Sequence changes in an antibody Fv modelled against UPF0358 protein MW0995

The target is UPF0358 protein MW0995 from Staphylococcus aureus: MAKQATMKNAALKQLTKDADEILHLIKVQLDNLTLPSCPLYEEVLDTQMFGLQKEVDFAVKLGLVDREDGKQIMLRLEKELSKLHEAFTLV

The starting Fv, numbered sequentially along each chain, is: VH: QVQLQQWGAGLLKPSETLSLTCAVYGGSSNLVVYSWIRQPPGKGLEWIGEIFRYGSTKYNPSLKSRVTMSVDTSKNQFSLKVSSVTAADTAVYFCARGNLLSGDLDVWGKGTTVTVSS VL: QSVLTQPPSASGTPGQRVSISCSGSSSNIGRSYVWWYQQLPGTAPKLLIFANNQRPSGVPDRFSGSKSGTSASLAISGLRSEDEADYYCAAADSSLKAKVFGTGTKVTVL

Folding the sequences together gives this model.
Amino acid sequence: MAKQATMKNAALKQLTKDADEILHLIKVQLDNLTLPSCPLYEEVLDTQMFGLQKEVDFAVKLGLVDREDGKQIMLRLEKELSKLHEAFTLV
Amino acid sequence: QVQLQQWGAGLLKPSETLSLTCAVYGGSSNLVVYSWIRQPPGKGLEWIGEIFRYGSTKYNPSLKSRVTMSVDTSKNQFSLKVSSVTAADTAVYFCARGNLLSGDLDVWGKGTTVTVSS
Amino acid sequence: QSVLTQPPSASGTPGQRVSISCSGSSSNIGRSYVWWYQQLPGTAPKLLIFANNQRPSGVPDRFSGSKSGTSASLAISGLRSEDEADYYCAAADSSLKAKVFGTGTKVTVL
Repeated sequence: MAKQATMKNAALKQLTKDADEILHLIKVQLDNLTLPSCPLYEEVLDTQMFGLQKEVDFAVKLGLVDREDGKQIMLRLEKELSKLHEAFTLV
Repeated sequence: QVQLQQWGAGLLKPSETLSLTCAVYGGSSNLVVYSWIRQPPGKGLEWIGEIFRYGSTKYNPSLKSRVTMSVDTSKNQFSLKVSSVTAADTAVYFCARGNLLSGDLDVWGKGTTVTVSS
Repeated sequence: QSVLTQPPSASGTPGQRVSISCSGSSSNIGRSYVWWYQQLPGTAPKLLIFANNQRPSGVPDRFSGSKSGTSASLAISGLRSEDEADYYCAAADSSLKAKVFGTGTKVTVL
């Protein structure tokens, strides 16, 4: 059993946990659409997305996460962001 | 200050595939939506679709069967393909960037004139 | 063929107030924010109004937007020659599952 396989599992698990925290921020806003989106919420969300992207980039550079798995982590958040976009515009 | 530069082939024959690219310069926000809009000569604006930073798309259902959008985050570029073009696809094509949360299209490219010959 | 109908033209003399209507339905303006775009001759559209009545930085306060029911309106007070352009409303439409632009209004300054 390779030590690197254990490190890869741990890296993917940590990235998923960090993504889930950002996902929670998005879902709270989705559940509260009658509240206006404030500039602080936008700044916090943008900063968190940037930070997660940097964590993913680091894990990929170390060979702990392949590039496609890293993209899927970000894409999962983006799919929730697309719902927020639609809710602020329509439907 | 955000700027968009767009390019692609401007003269096509029927049945060819239209391919346009838009490069994004400047800007610091990651909460963006990229859009393509077209305007036939002397007519109004038509929304073609939008793509998010990591590749999620939404297309105008009237065009969906022929439209594909893509994004290349490493080059800060997004692209439009429209297959099986006809004279009806003759238009000026604009790329635009919007704020994901407000839904506005606040930065526009200068447009690319696309003509589909007979 | 747009579901958002605007008058084809509107005109005024310098200093006058011009209003442009945008008529839609419950599937679009009735449940969507409204945007307005200005298109000067030979140029790309420019965002003029977002979220029904908000102005981006750099847009003069003589431009104002409003929305009521299934209709929206853009007003230009203190009309100037540089306001001569085409104006488009926009909204999302839940039936068409698309973003839609109005038919456009050409504003002429007399």

All structures are predictions, and every shift in binding is computed from them rather than measured.

The first mutant, VH N30F with VH L31K, is predicted to leave affinity about the same. VH Phe30 trades a side-chain hydrogen bond to target Asp46 for contact with Met49, Phe50 and Gln53 (residues without a VH or VL label are the target's). VH Lys31 forms a salt bridge with Glu42 but gives up Leu45 and Asp46. Gains and losses may cancel, and the starting Fv remains the working design.

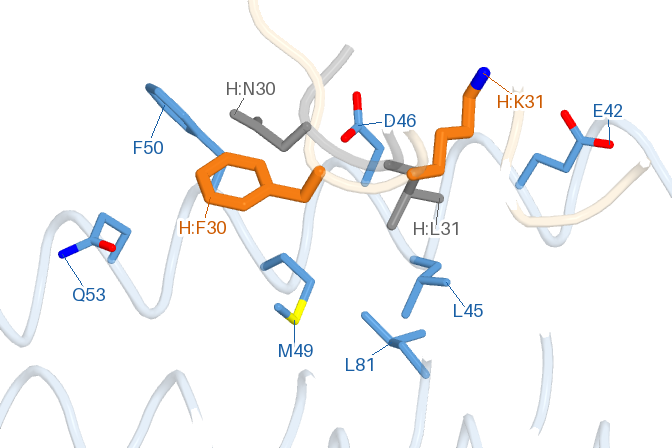
VH N30F and L31K near Glu42, Asp46 and Phe50, with old side chains gray, new ones orange and target residues blue. Each close-up shows one of several predicted models, with close polar atoms joined by dashes; the description keeps to bonds found in a majority of the models.

According to the structural model, VH S56H with VL S32Y leaves binding essentially unaffected. VH His56 exchanges a side-chain hydrogen bond to Glu78 for one to Ser82, while VL Tyr32 lies against Thr89 and Leu90 instead of bonding to the Thr89 backbone. Neither change is kept.

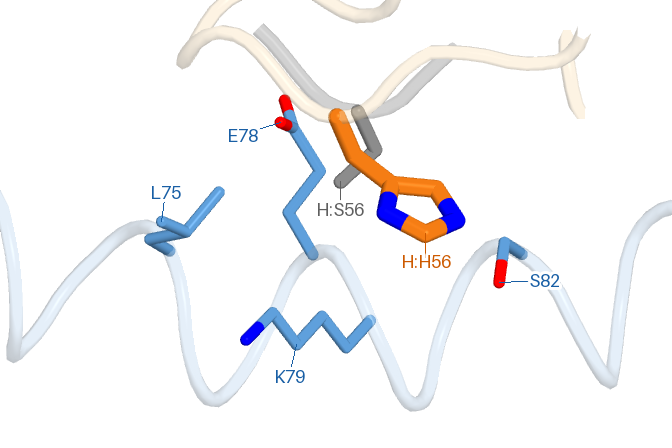
VH S56H beside target Glu78, Lys79 and Ser82.

Checked in silico, VH R53Q, L100Q and L101M together look like a downgrade and are dropped. The backbone bonds from VH positions 53 and 100 survive, and VH Met101 adds contact with Tyr41. VH Gln100, however, loses the leucine's packing against His85. A polar amide may suit that surface less well, although its effect is not isolated.

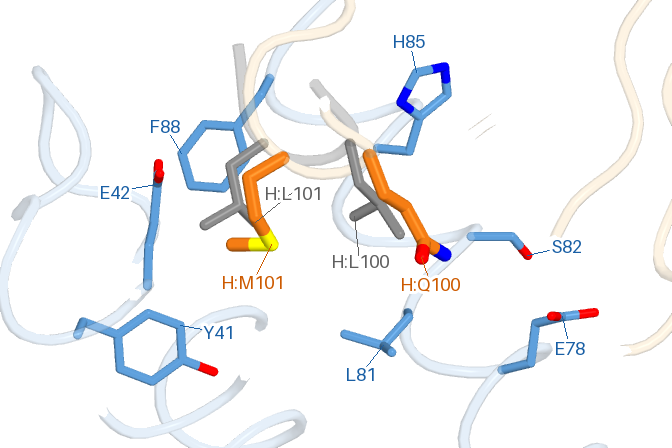
VH L100Q and L101M among target Tyr41, Leu81, His85 and Phe88.

The prediction for VH E50N and Y54S with VL A92F places this mutant below the working design. VH Asn50 loses the hydrogen bond to His85, and the small VH Ser54 gives up Gln53, Met74 and a backbone bond to Glu78. VL Phe92 meets Thr89, Leu90 and Val91, but the Fv shifts on the target and VH Asn30 loses its bonds to Asp46. Reduced bulk at VH position 54 may contribute.

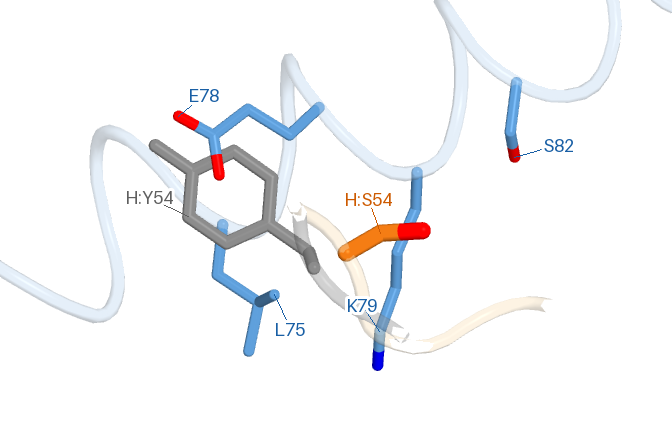
VH Y54S near target Glu78 and Lys79, with the old binder laid onto the new pose.

Given VH N30V and N99P with VL K99D, the model expects much the same binding, so the working design stands. VH Val30 keeps the backbone bond to Asp46 and reaches Met49 and Phe50. This nonpolar contact may offset the hydrogen bonds lost, including those from VH Asn99 to Glu42 and from VL Lys99 to His85.

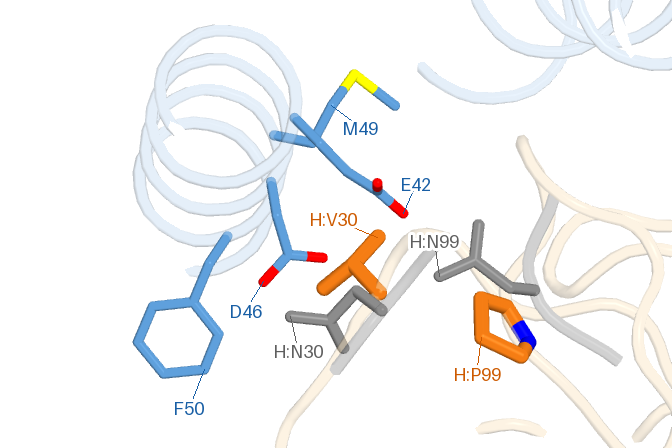
VH N30V and N99P with target Glu42, Asp46, Met49 and Phe50.

VH V33W with VH Y54I is flagged in the predictions as a possible affinity loss and is set aside. VH Trp33 contacts His85 as the valine did, adding bulk without a new partner. VH Ile54 loses the hydrogen bond to Gln53 but rests against Met74, Leu75 and Glu78. These contacts do not reveal which change is responsible.

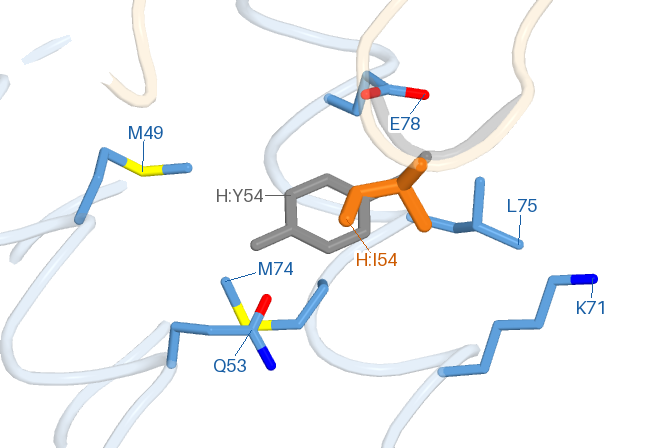
VH Y54I beside target Gln53, Met74, Leu75 and Glu78.

In the structural model, VH S29R with VL S32L and A92F decreases binding, and none is kept. VH Arg29 replaces a hydrogen bond to Asp46 with a salt bridge to Glu43. VL Leu32 touches Phe88 but cannot make the serine's bond to the Thr89 backbone, and VL Phe92 covers Thr89 and Leu90. The small serines may serve these sites better than their larger replacements.

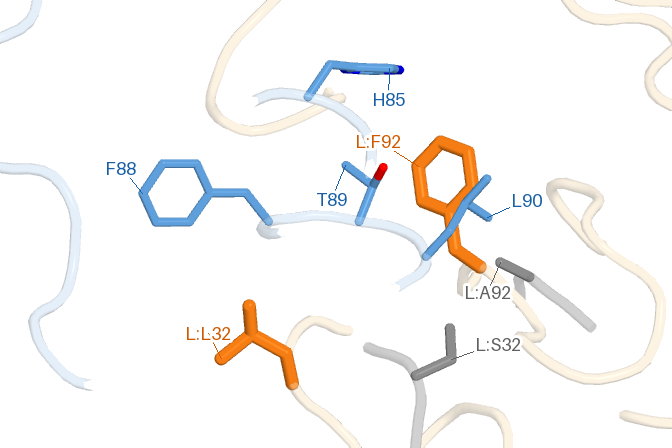
VL S32L and A92F near target Phe88, Thr89 and Leu90.

Examined in silico, VH E50N and R53H with VL Y33Q look neutral and are not adopted. VH Asn50 again loses the His85 bond, and VL Gln33 only grazes Phe88, suggesting that neither original contact is essential. VH His53 preserves the bond to Glu78, which comes from its backbone.

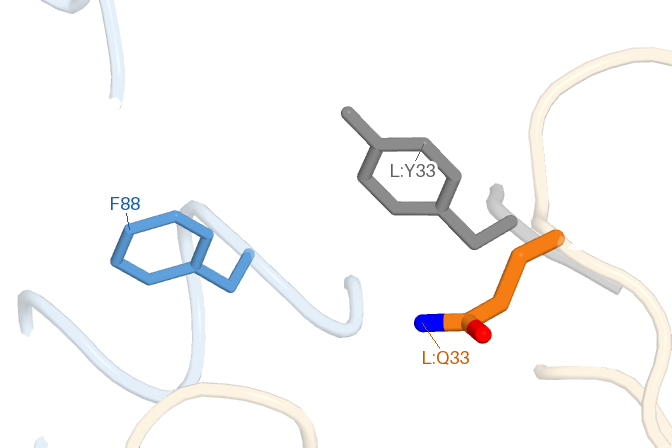
VL Y33Q beside target Phe88.

Computed binding for VH F52M with VH Y54L lies above that of the working design, and both changes are carried forward. The flexible VH Met52 keeps Glu78 and Ser82 while exchanging His85 for Leu81. VH Leu54 lies against Met74 and Leu75 and retains the backbone bond to Glu78. Aliphatic side chains plausibly suit this nonpolar stretch of helix. Yet VH Ile54 made the same contacts in a mutant predicted to be weaker, so side-chain shape or the accompanying change probably matters.

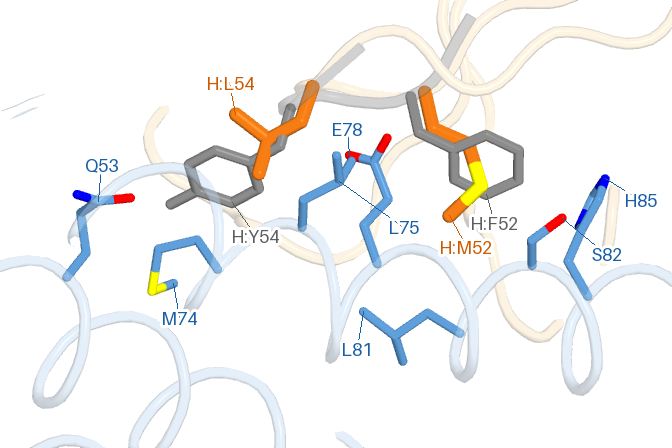
VH F52M and Y54L along target Met74, Leu75, Glu78 and Leu81.

With VH N30F, R53M and S56T, the model expects slightly improved binding, and this mutant becomes the working design. VH Phe30 extends beyond Met49 to Phe50, Gln53 and Met74. VH Met53 loses the arginine's hydrogen bond to Gln53, while VH Thr56 conserves the hydroxyl that bonds to Glu78. Added nonpolar burial may help, although VH N30F brought no net gain in its earlier pairing.

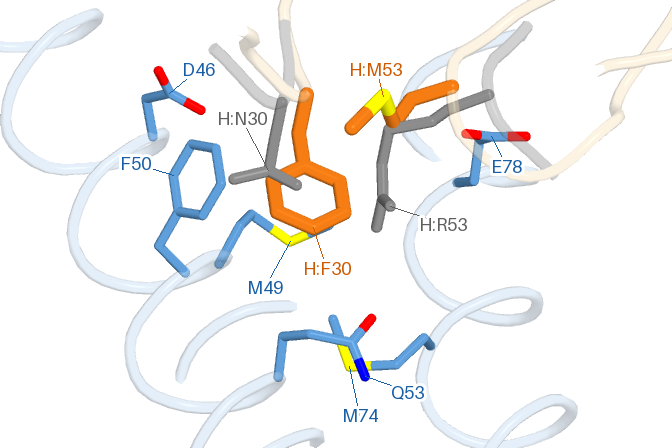
VH N30F and R53M near target Met49, Phe50, Gln53 and Met74.

The model flags VH S28F with VH L31K as a possible slight affinity gain, and both are retained. VH Phe28 only brushes Phe50. VH Lys31 gives up Leu45 and Leu81 but forms a salt bridge to Glu43 while touching Glu42 and Asp46. A positive charge complements this acidic patch, though the lysine's earlier appearance in a neutral mutant suggests that any benefit is small or depends on its neighbours.

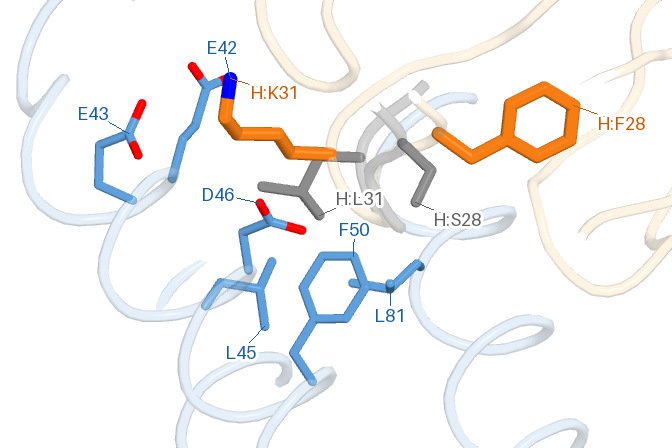
VH S28F and L31K with target Glu42, Glu43, Asp46 and Phe50.

According to the model, VH F30Y and K58L with VL S94V leave binding about where it was, and the working design is unchanged. VH Tyr30 holds Met49 and Phe50 but loses Met74. VH Leu58 forfeits the salt bridge to Glu86, a cost perhaps balanced by new nonpolar contact between VL Val94 and Leu90.

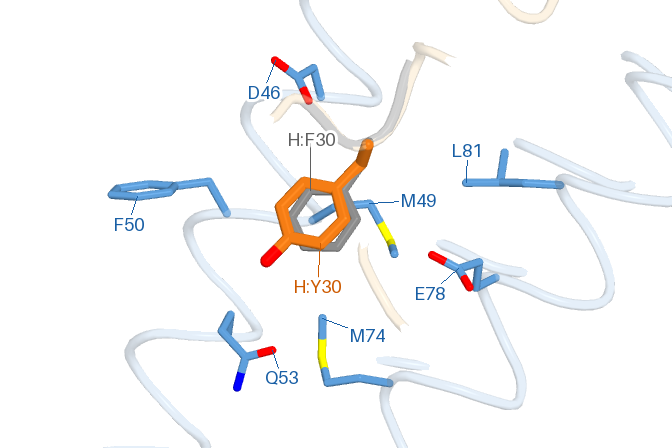
VH F30Y among target Asp46, Met49, Phe50 and Met74.

Tested in silico, VH N99P with VL A92Y and S94V looks like a slight upgrade, and all three enter the working design. VH Pro99, like the asparagine it replaces, makes little contact. VL Tyr92 leaves Thr89 and Leu90 to hydrogen-bond with Glu86, while VL Val94 takes up Leu90. The tyrosine hydroxyl offers a bond that the earlier VL Phe92 could not, which may contribute to the gain.

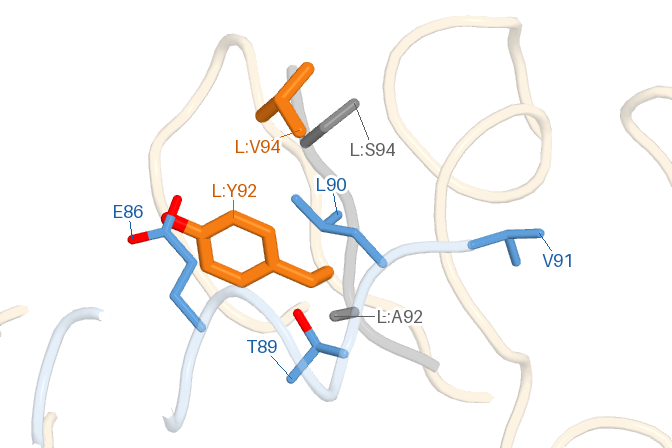
VL A92Y and S94V beside target Glu86, Thr89 and Leu90.

The prediction for VH M52K with VH L101I falls far below the working design. VH Ile101 keeps most of the leucine's partners. VH Lys52 bonds to Ser82 but loses Leu81, and the backbone bonds from VH Met53 and VH Gly55 to Glu78 disappear. A charge beside this nonpolar surface may unsettle the CDR-H2 loop.

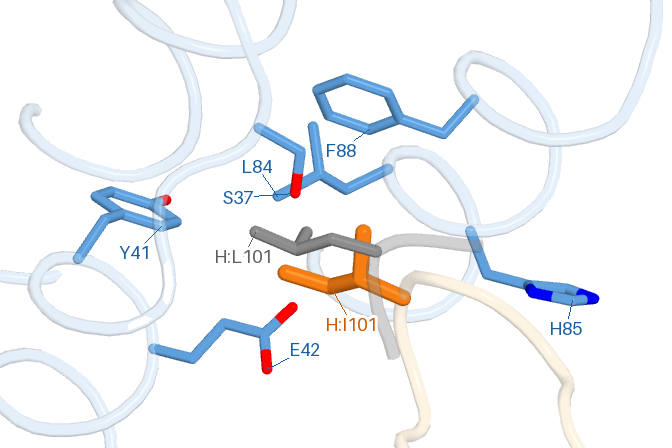
VH L101I near target Tyr41, Leu84, His85 and Phe88.

Given VH L101I with VL R31V, the model expects essentially unaltered binding, and neither is adopted. VH Ile101 touches the same residues as the leucine, and VL Val31 keeps the backbone bond to Val91. Because the isoleucine is tolerated here, VH M52K is the likely cause of the preceding large loss.

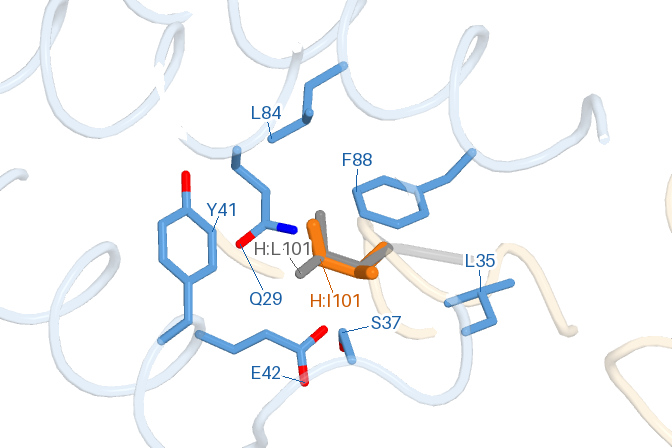
VH L101I among target Ser37, Tyr41, Glu42, Leu84 and Phe88.

The best design overall carries VH S28F, N30F, L31K, F52M, R53M, Y54L, S56T and N99P with VL A92Y and S94V. It has a confidently modelled interface and is predicted to bind far better than the starting Fv. Its sequence is: VH: QVQLQQWGAGLLKPSETLSLTCAVYGGFSFKVVYSWIRQPPGKGLEWIGEIMMLGTTKYNPSLKSRVTMSVDTSKNQFSLKVSSVTAADTAVYFCARGPLLSGDLDVWGKGTTVTVSS VL: QSVLTQPPSASGTPGQRVSISCSGSSSNIGRSYVWWYQQLPGTAPKLLIFANNQRPSGVPDRFSGSKSGTSASLAISGLRSEDEADYYCAAYDVSLKAKVFGTGTKVTVL

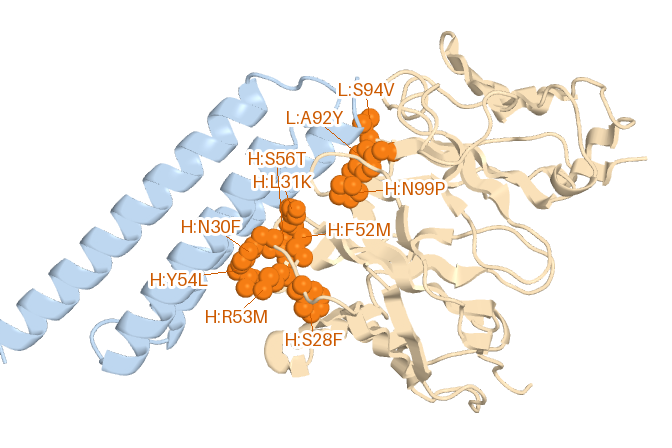
The final complex, with the target pale blue, the binder pale orange and side chains that differ from the start as orange spheres.

Against this target, the predictions favor a binder that holds Glu78 through the backbone of VH positions 53 to 56 and covers the surrounding helix with aliphatic side chains. VH Met52 at Leu81 and VH Leu54 at Met74 together give the clearest predicted gain. VH Leu100 continues this surface over Leu81 and His85, and either leucine or isoleucine at VH position 101 fits against Tyr41, Leu84 and Phe88.

Smaller predicted gains, each obtained in combination, favor an aromatic ring at VH position 30 against Met49 and Phe50, lysine at VH position 31 beside the acidic patch, and VL Tyr92 and VL Val94 facing Glu86 and Leu90. The predictions argue most strongly against lysine at VH position 52. More tentatively, they discourage small or polar replacements for the leucines at VH positions 54 and 100, phenylalanine at VL position 92, and changes that pull the VH backbone away from Glu78.